Client: I have a nanobody designed against the tail terminator protein.

The target sequence is: MFAYHAQVVRDWLDENMPVRVSTDVPKTRPAQLITIDSAPISSGYSGAKARVLARRRLIIYSWGANELDAYNLIEQTREWLLKLPGKGRGVHAVDIAGEPARRDDIESETRRFVMTVDVVMRSNP

The starting design is: QLQLVESGGGLVQAGGSMRLSCAASRNIRNDAVGWHRQAPGKQRELVAKIDDVESDYADSVKGRFTISRDNTKNTVYLQMNSLKVEDTAVYYCAAWESSEGRFYWGQGTQVTVSS

Predicted structure:
């Protein structure tokens, strides 16, 4: 009924950016990377709308060698995500639920930014 | 400003081989670089990409195409083997310049595969 939102977003970003896009953090991490994680969402549709629309949440990280690189990457990712609706991928709308914020990786001390994105999925015909 | 210039395109028979080059105006060893193609009437699609760790390929070209780079020449290559008529397209090199937050694109090089 509904396409897997994390895969749809991964494929969209991967097709449009040279940067590696993954749903996992690889063991050998490239200097520039986008990772996508699914998160639960407490607000959705009810009644007749829930048959045709679903709201899904993604947590997206950009990883960079330094703060500016990671920031520039998450901002470019944001711009591409806002272009996703209406491209025939089952995405009706994209909402930036949490704007990019710095969230360094404690263990590796790697510079990261995080953004929370809600996607409104439309059911397959 | 980063400049990318593609070369090596032309006419080739199906089953043949061709190597494209993407020359950069500066060192791109830390940049993520990709090859894209656009056939007439079709959307531009990613063909291959390379970063500082590994390379990756579209399913349609896996096993036939190889992306590589020579950092001493600031150049990224696309080796295309076992070419098919479906590979006919304009091929573009693209790089993500992280410190400027910008994509840079080459002007493209035409590849025509004849049967």
């Amino acid at each position: 009924m509904f396409a897997y939102h994390a895969q749809v977003v991964r494929d969209w970003l991967d097709e449009n950016m040279p940067v590696r896009v993954s749903t996992d953090v690889p063991k050998t991490r490239p200097a520039q990377l986008i990772t996508i994680d699914s998160a639960p969402i407490s607000s959705g549709y009810s009644g007749a709308k829930a048959r045709v629309l679903a709201r899904r949440r993604l947590i997206i990280y950009s990883w960079g060698a330094n703060e500016l690189d990671a920031y520039n990457l998450i901002e470019q990712t944001r711009e591409w995500l806002l272009k996703l609706p209406g491209k025939g991928r089952g995405v009706h709308a994209v909402d930036i639920a949490g704007e990019p914020a710095r969230r360094d990786d404690i263990e590796s001390e790697t510079r990261r930014f995080v953004m929370t994105v809600d996607v409104v999925m439309r059911s397959n015909p | 400003q980063l400049q990318l210039v593609e070369s090596g395109g032309g006419l080739v028979q199906a089953g043949g081989s061709m190597r494209l080059s993407c020359a950069a105006s500066r060192n791109i060893r830390n940049d993520a670089v990709g090859w894209h193609r656009q056939a007439p009437g079709k959307q531009r699609e990613l063909v291959a990409k390379i970063d500082d760790v590994e390379s990756d390929y579209a399913d349609s070209v896996k096993g036939r195409f190889t992306i590589s780079r020579d950092n001493t020449k600031n150049t990224v290559y696309l080796q295309m083997n076992s070419l098919k008529v479906e590979d006919t397209a304009v091929y573009y090199c693209a790089a993500w310049e992280s410190s400027e937050g910008r994509f840079y694109w080459g002007q493209g090089t035409q590849v025509t595969v004849s049967s």

How does it sit on the target?

Consultant: Every structure and outcome here is a model's prediction, with nothing measured by experiment. Numbering runs sequentially along each chain, without an antibody scheme.

The binder's A32 rests on target loop residues P18 and V19. In CDR2, K49 forms a salt bridge with target D14 and hydrogen bonds to the backbone of D14, M17 and V19. Binder D51 and E54 pair with target R20, while D52 and V53 lie against target P30. In CDR3, W96 and F103 span the gap between target P18 and the helix bearing Q76.

Client: True or false: G34R/D52N/F103Y would boost the binder's affinity for the target.

Consultant: False; predicted affinity goes down sharply. Beforehand, binder G34 grazes target P18, D52 lies against target P30 and A31 and hydrogen bonds to the A31 backbone, and F103 covers target M17, P18 and Q76. The mutant cannot be placed reliably, and with three simultaneous substitutions the blame can't be assigned.

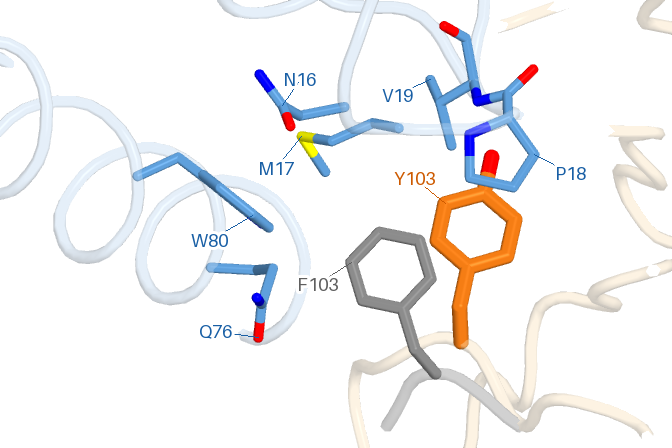
F103Y overlaid on the earlier pose near target M17, P18 and Q76, with the old side chain gray, the new one orange and target residues blue. Each close-up shows one of several predicted models, with close polar atoms joined by dashes; the text follows the consensus of the predictions, so the two can differ.

Client: How is the thermodynamic favourability of binding affected by A32V?

Consultant: It is predicted to go down a long way. The methyl group of binder A32, in CDR1, sits against target P18 and V19, and with valine no dependable pose emerges. Valine is also hydrophobic, so the likely problem is too little room for its branched side chain.

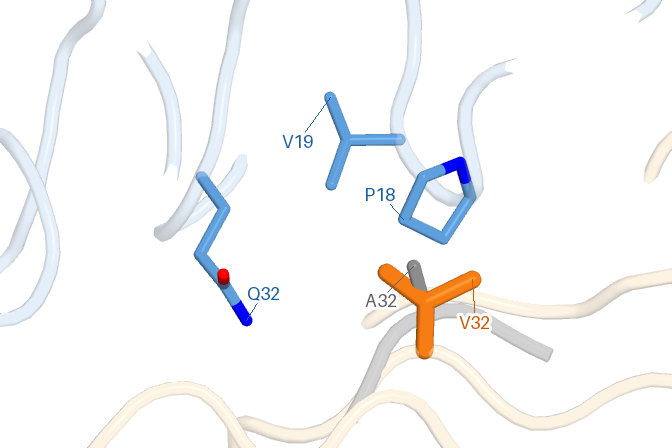
A32V beside target P18, V19 and Q32.

Client: Pick the right word for the W96Q mutant's binding: stronger or weaker?

Consultant: Much weaker, as modelled. Binder W96 leans on target P18, V19, N72, L73 and Q76 and hydrogen bonds to Q32. The mutant has no convincing placement, which suggests that glutamine's flexible, polar side chain suits this spot poorly.

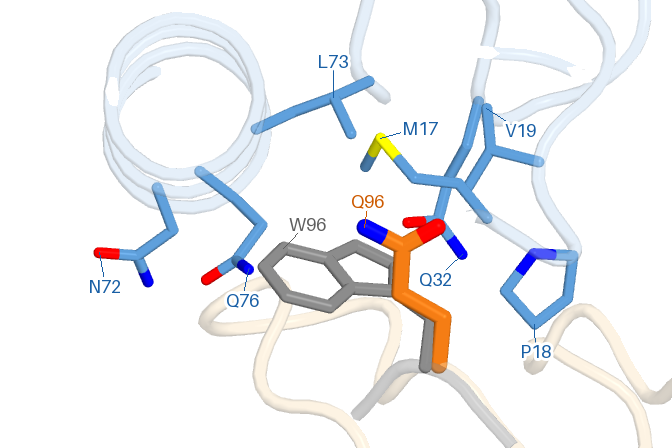
W96Q overlaid on the earlier pose, among target P18, V19, Q32, N72 and L73.

Client: Does G34R alone reduce binding to the target?

Consultant: Yes, it reduces predicted binding. Where glycine only brushes target P18, this CDR1 arginine hydrogen bonds to the backbone of target D14 and M17. However, binder K49 loses its bonds to target M17 and V19 and its contact with P18. The arginine seems to compete with the lysine for the same loop.

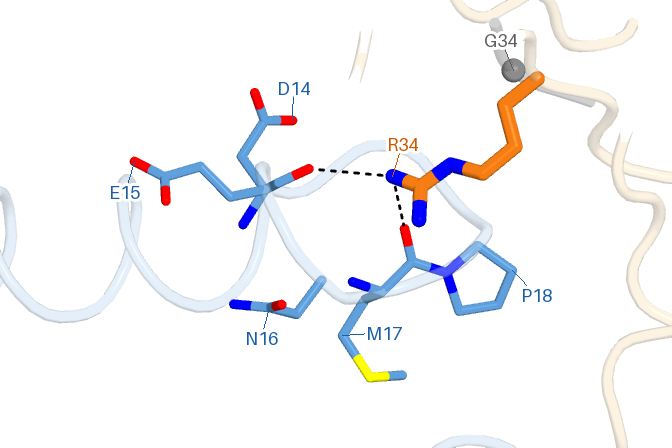
G34R beside target D14, M17 and P18.

Client: Would swapping the running best for the D31S mutant improve our hit?

Consultant: Yes, a predicted improvement, and it becomes the running best. Both side chains at this CDR1 position only skim target Q32. Elsewhere, binder K49, A94 and W96 gain contacts with target V19, P18 and Q32 respectively, while binder A32 and W96 ease off P18 and S98 packs less against target D69. Removing a charge at the interface's edge may let the binder settle differently, though the contacts give no clear cause.

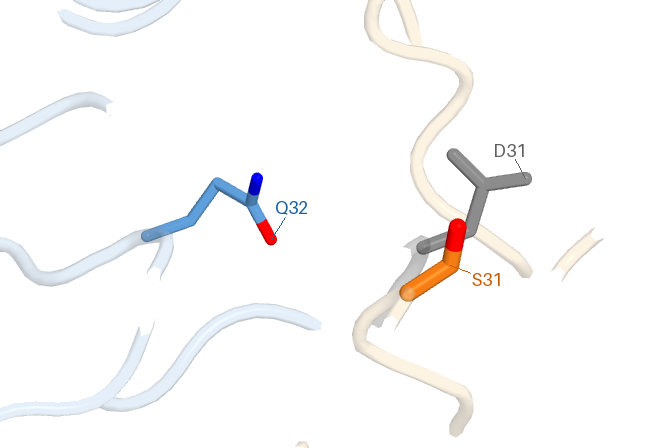
D31S beside target Q32.

Client: What does R102G do to the binder's affinity?

Consultant: It lowers the computed affinity. Binder R102, in CDR3, lightly touches target Q76, whereas glycine makes no lasting contact. The K49 contact with target V19, the A94 contact with target P18 and an S98 hydrogen bond to target Q32 also disappear. Glycine may alter how the loop sits in this design.

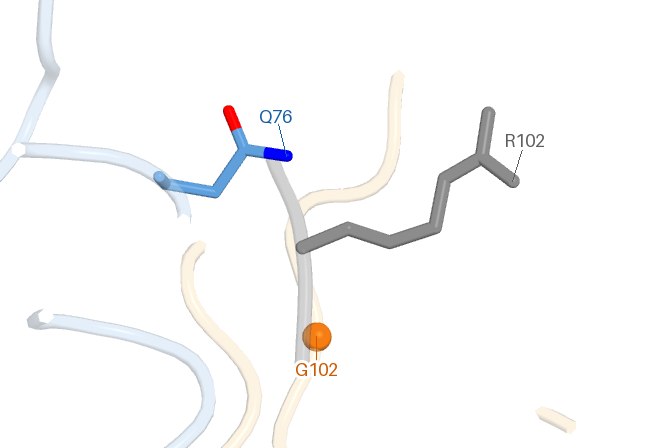
R102G beside target Q76.

Client: True or false: A95F would boost affinity.

Consultant: False; expected affinity goes down. At this CDR3 position, phenylalanine makes no more than alanine's glancing contact with target P18. Binder S98 and G101 gain backbone hydrogen bonds to target N72 and Q76, but S98 loses its bonds to target Q32 and D69. The ring appears to rearrange the loop without adding useful contact of its own.

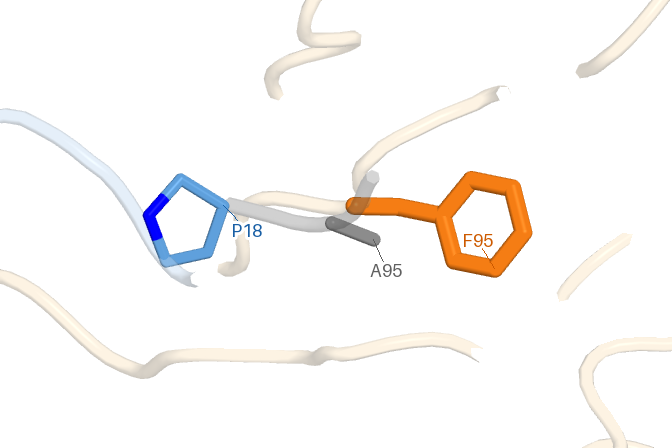
A95F beside target P18.

Client: How does G34D affect the thermodynamic favourability of binding?

Consultant: It drops steeply in the prediction. The binder's glycine lies just within reach of target P18, and the aspartate mutant finds no reliable pose. Since both charges do worse here, I infer that there is little room for a side chain beside the target loop.

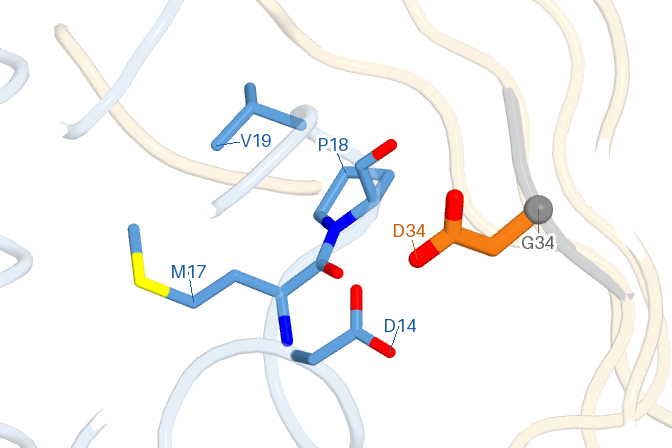
G34D overlaid on the earlier pose, near target D14, M17, P18 and V19.

Client: Stronger or weaker: which describes binding with D51L?

Consultant: Far weaker, by prediction. Binder D51 forms a salt bridge with target R20 and rests on P30, while leucine merely grazes target V19 and Q32. The pose shifts, bringing binder D56 near the similarly negative target D14. That salt bridge probably helps hold CDR2 in register.

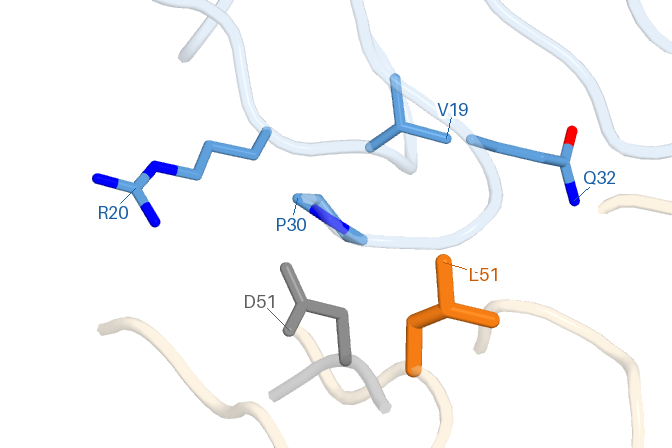
D51L among target V19, R20, P30 and Q32.

Client: With D31S in place, does W96Q reduce binding?

Consultant: Yes, it greatly reduces modelled binding. Here binder W96 contacts target V19, Q32, N72, L73 and Q76 and hydrogen bonds to D69. Glutamine again leaves the placement uncertain, so D31S does not rescue it.

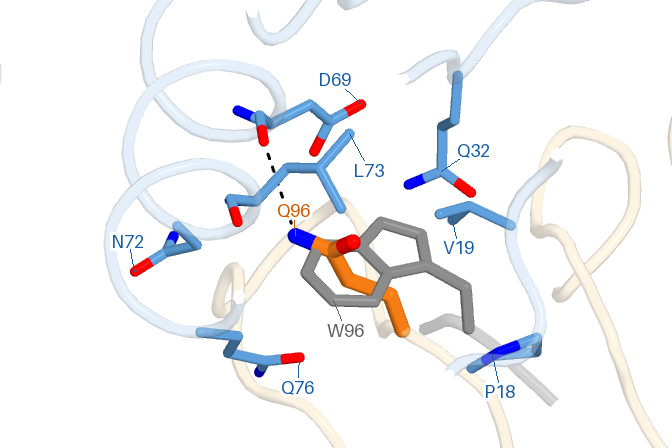
W96Q among target V19, Q32, D69, N72, L73 and Q76.

Client: Would trading the running best for the E54G mutant improve our hit?

Consultant: No, it's predicted to be a lateral change, and it isn't kept. Binder E54 lies along target R20 and forms a salt bridge with it, while glycine hardly reaches it. This pairing seems dispensable, perhaps because binder D51 already answers the arginine's charge.

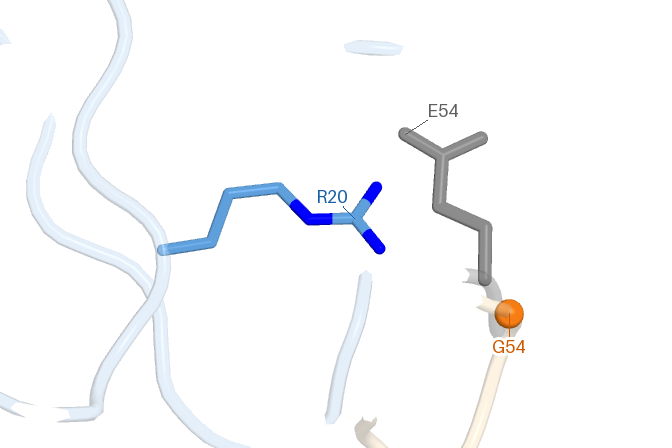
E54G beside target R20.

Client: What does D56K/E97D/R102G do to affinity?

Consultant: It raises predicted affinity, and all three join D31S in the running best. Binder positions 56 and 97 start without steady contacts; now K56 sits near the likewise positive target R10, and D97 brushes target D69. Position 102 loses its light touch on target Q76.

Elsewhere, binder N30 gains a backbone hydrogen bond to target Q32, and binder A32 and L46 meet target P18 and E15, although the contacts lost with R102G alone are lost again. Since R102G by itself hurts, the other substitutions presumably offset it or change its effect.

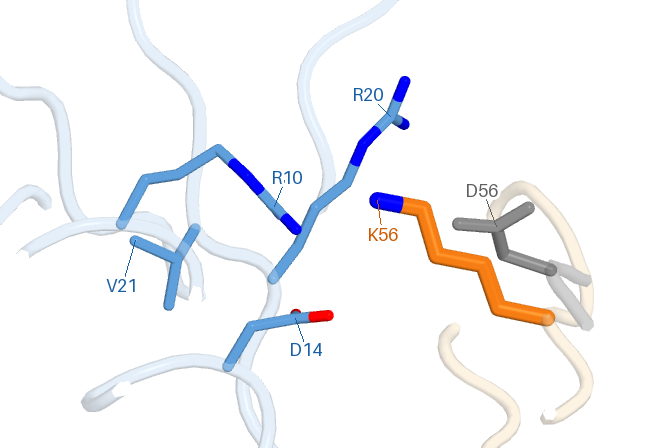
D56K near target R10, D14 and R20.

Client: True or false: the reversal D97E would boost affinity.

Consultant: False; computed affinity falls a great deal. The slight contact with target D69 goes, as does a backbone hydrogen bond from binder E100 to target N72. This isolates D97 as important in this design. The charge is unchanged, so the shorter side chain may help by shaping CDR3.

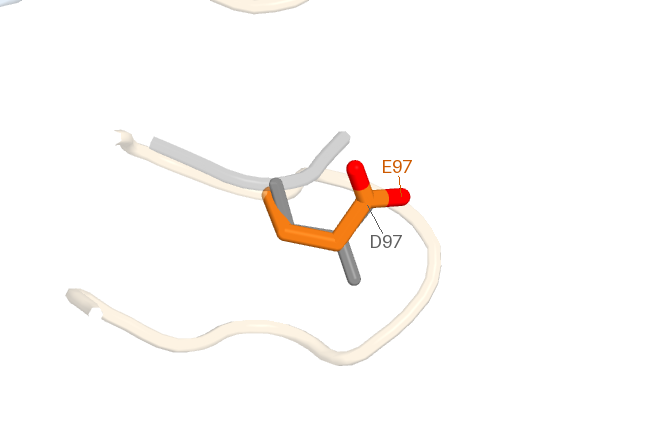
D97E, with no target residue close enough to be drawn.

Client: How is the thermodynamic favourability of binding affected by W96S?

Consultant: It goes up in the prediction, and W96S is carried forward. Tryptophan's broad contact with target V19, Q32, N72, L73 and Q76 and its bond to D69 give way to serine's backbone and side-chain hydrogen bonds to Q32. Binder A32 gains a backbone bond to target Q32 as N30 loses one, and S98 settles against Q32 too. Binder E100 and G101 release target N72.

A small polar residue may let the loop close around Q32 in a way the longer glutamine cannot. However, the glutamine mutants lack D56K/E97D/R102G, so the background could matter too.

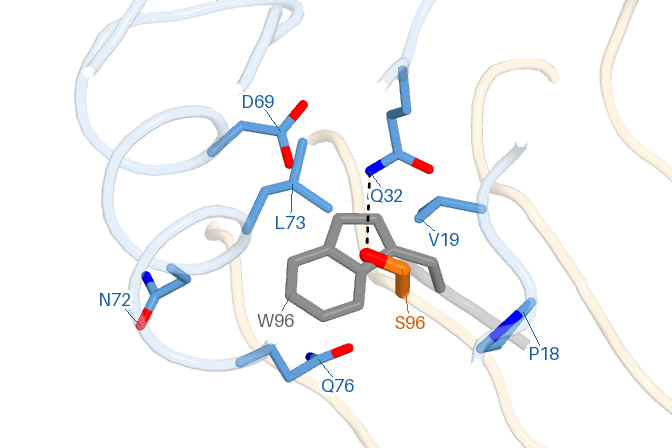
W96S among target V19, Q32, D69, N72 and L73.

Client: Pick the word for the A32Y mutant's binding: stronger or weaker?

Consultant: It is expected to be much weaker. Binder A32 now fits against target P18 and V19 while its backbone bonds to target Q32. Tyrosine, like valine, yields no trustworthy pose, supporting the idea that this space is tight.

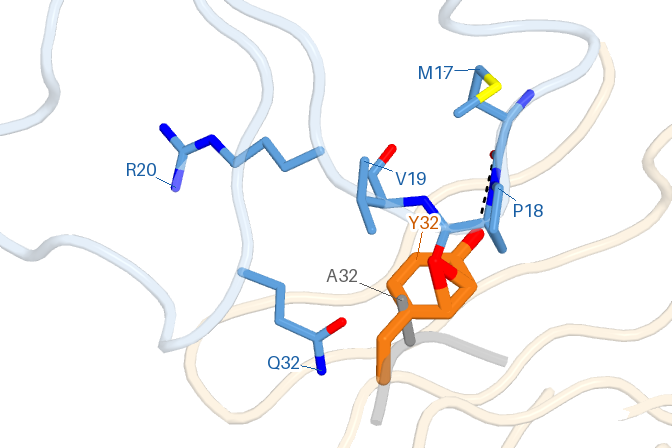
A32Y beside target P18, V19 and Q32.

Client: Does R29A reduce binding?

Consultant: No, predicted binding holds, and the running best stays as it is. Neither arginine nor alanine at this CDR1 position keeps any regular contact with the target, which fits the lack of effect.

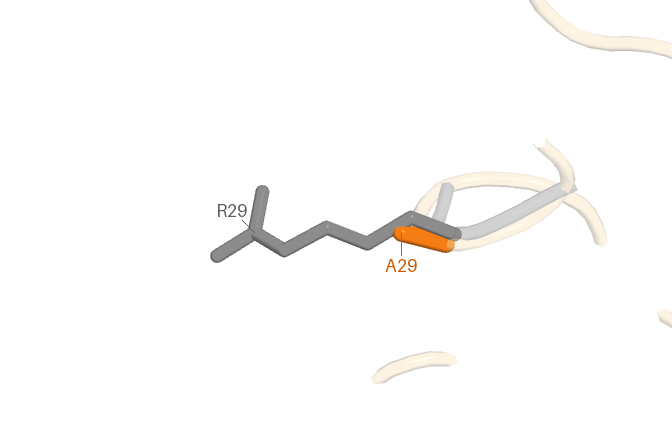
R29A, with no target residue near enough to show.

Client: Would replacing the running best with the F103Y mutant improve our hit?

Consultant: No, a predicted setback. Both rings lie against target P18 and Q76, and tyrosine adds a hydrogen bond to the backbone of target N16. The contacts don't explain the loss, though the new bond may not repay the cost of stripping water from the hydroxyl.

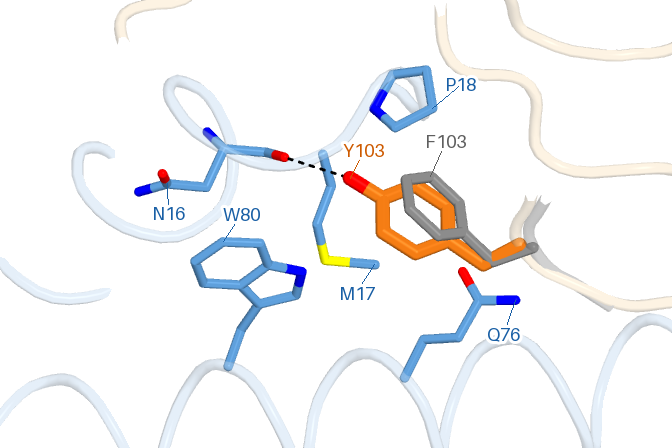
F103Y near target N16, P18 and Q76.

Client: Which design comes out best overall?

Consultant: The one carrying D31S/D56K/W96S/E97D/R102G. It is predicted to bind far better than the start, with a confidently modelled interface.

Its sequence is: QLQLVESGGGLVQAGGSMRLSCAASRNIRNSAVGWHRQAPGKQRELVAKIDDVESKYADSVKGRFTISRDNTKNTVYLQMNSLKVEDTAVYYCAASDSSEGGFYWGQGTQVTVSS

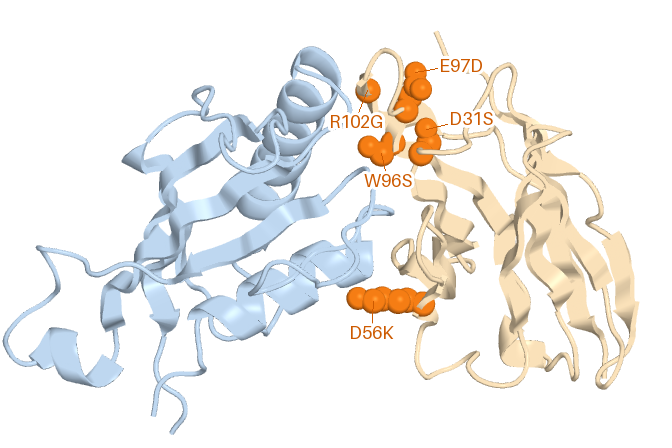
The whole final complex, with the target pale blue, the binder pale orange and the side chains that differ from the start as orange spheres.

Client: What does this target want from a binder?

Consultant: The predictions favor a close fit around target P18 and V19: alanine at binder position 32, glycine at 34, phenylalanine at 103, and K49 bonding to the loop's backbone and to target D14. For target R20, they favor aspartate at binder 51, while E54 is dispensable. Binder D52 and V53 cover target P30, though neither is varied alone.

In CDR3, they favor serine at 96, hydrogen bonding to target Q32, alongside the short acidic D97. Serine also beats aspartate at binder 31. K56 ends up paired with target D14 but close to positive R10 and R20, and neither it nor G102 is shown to help alone.

They argue against larger side chains at binder 32, 34 and 95, leucine at 51, glutamine at 96, tyrosine at 103 and a return to glutamate at 97. An added hydrogen bond is no guarantee of better predicted binding, especially if it displaces those that K49 already makes.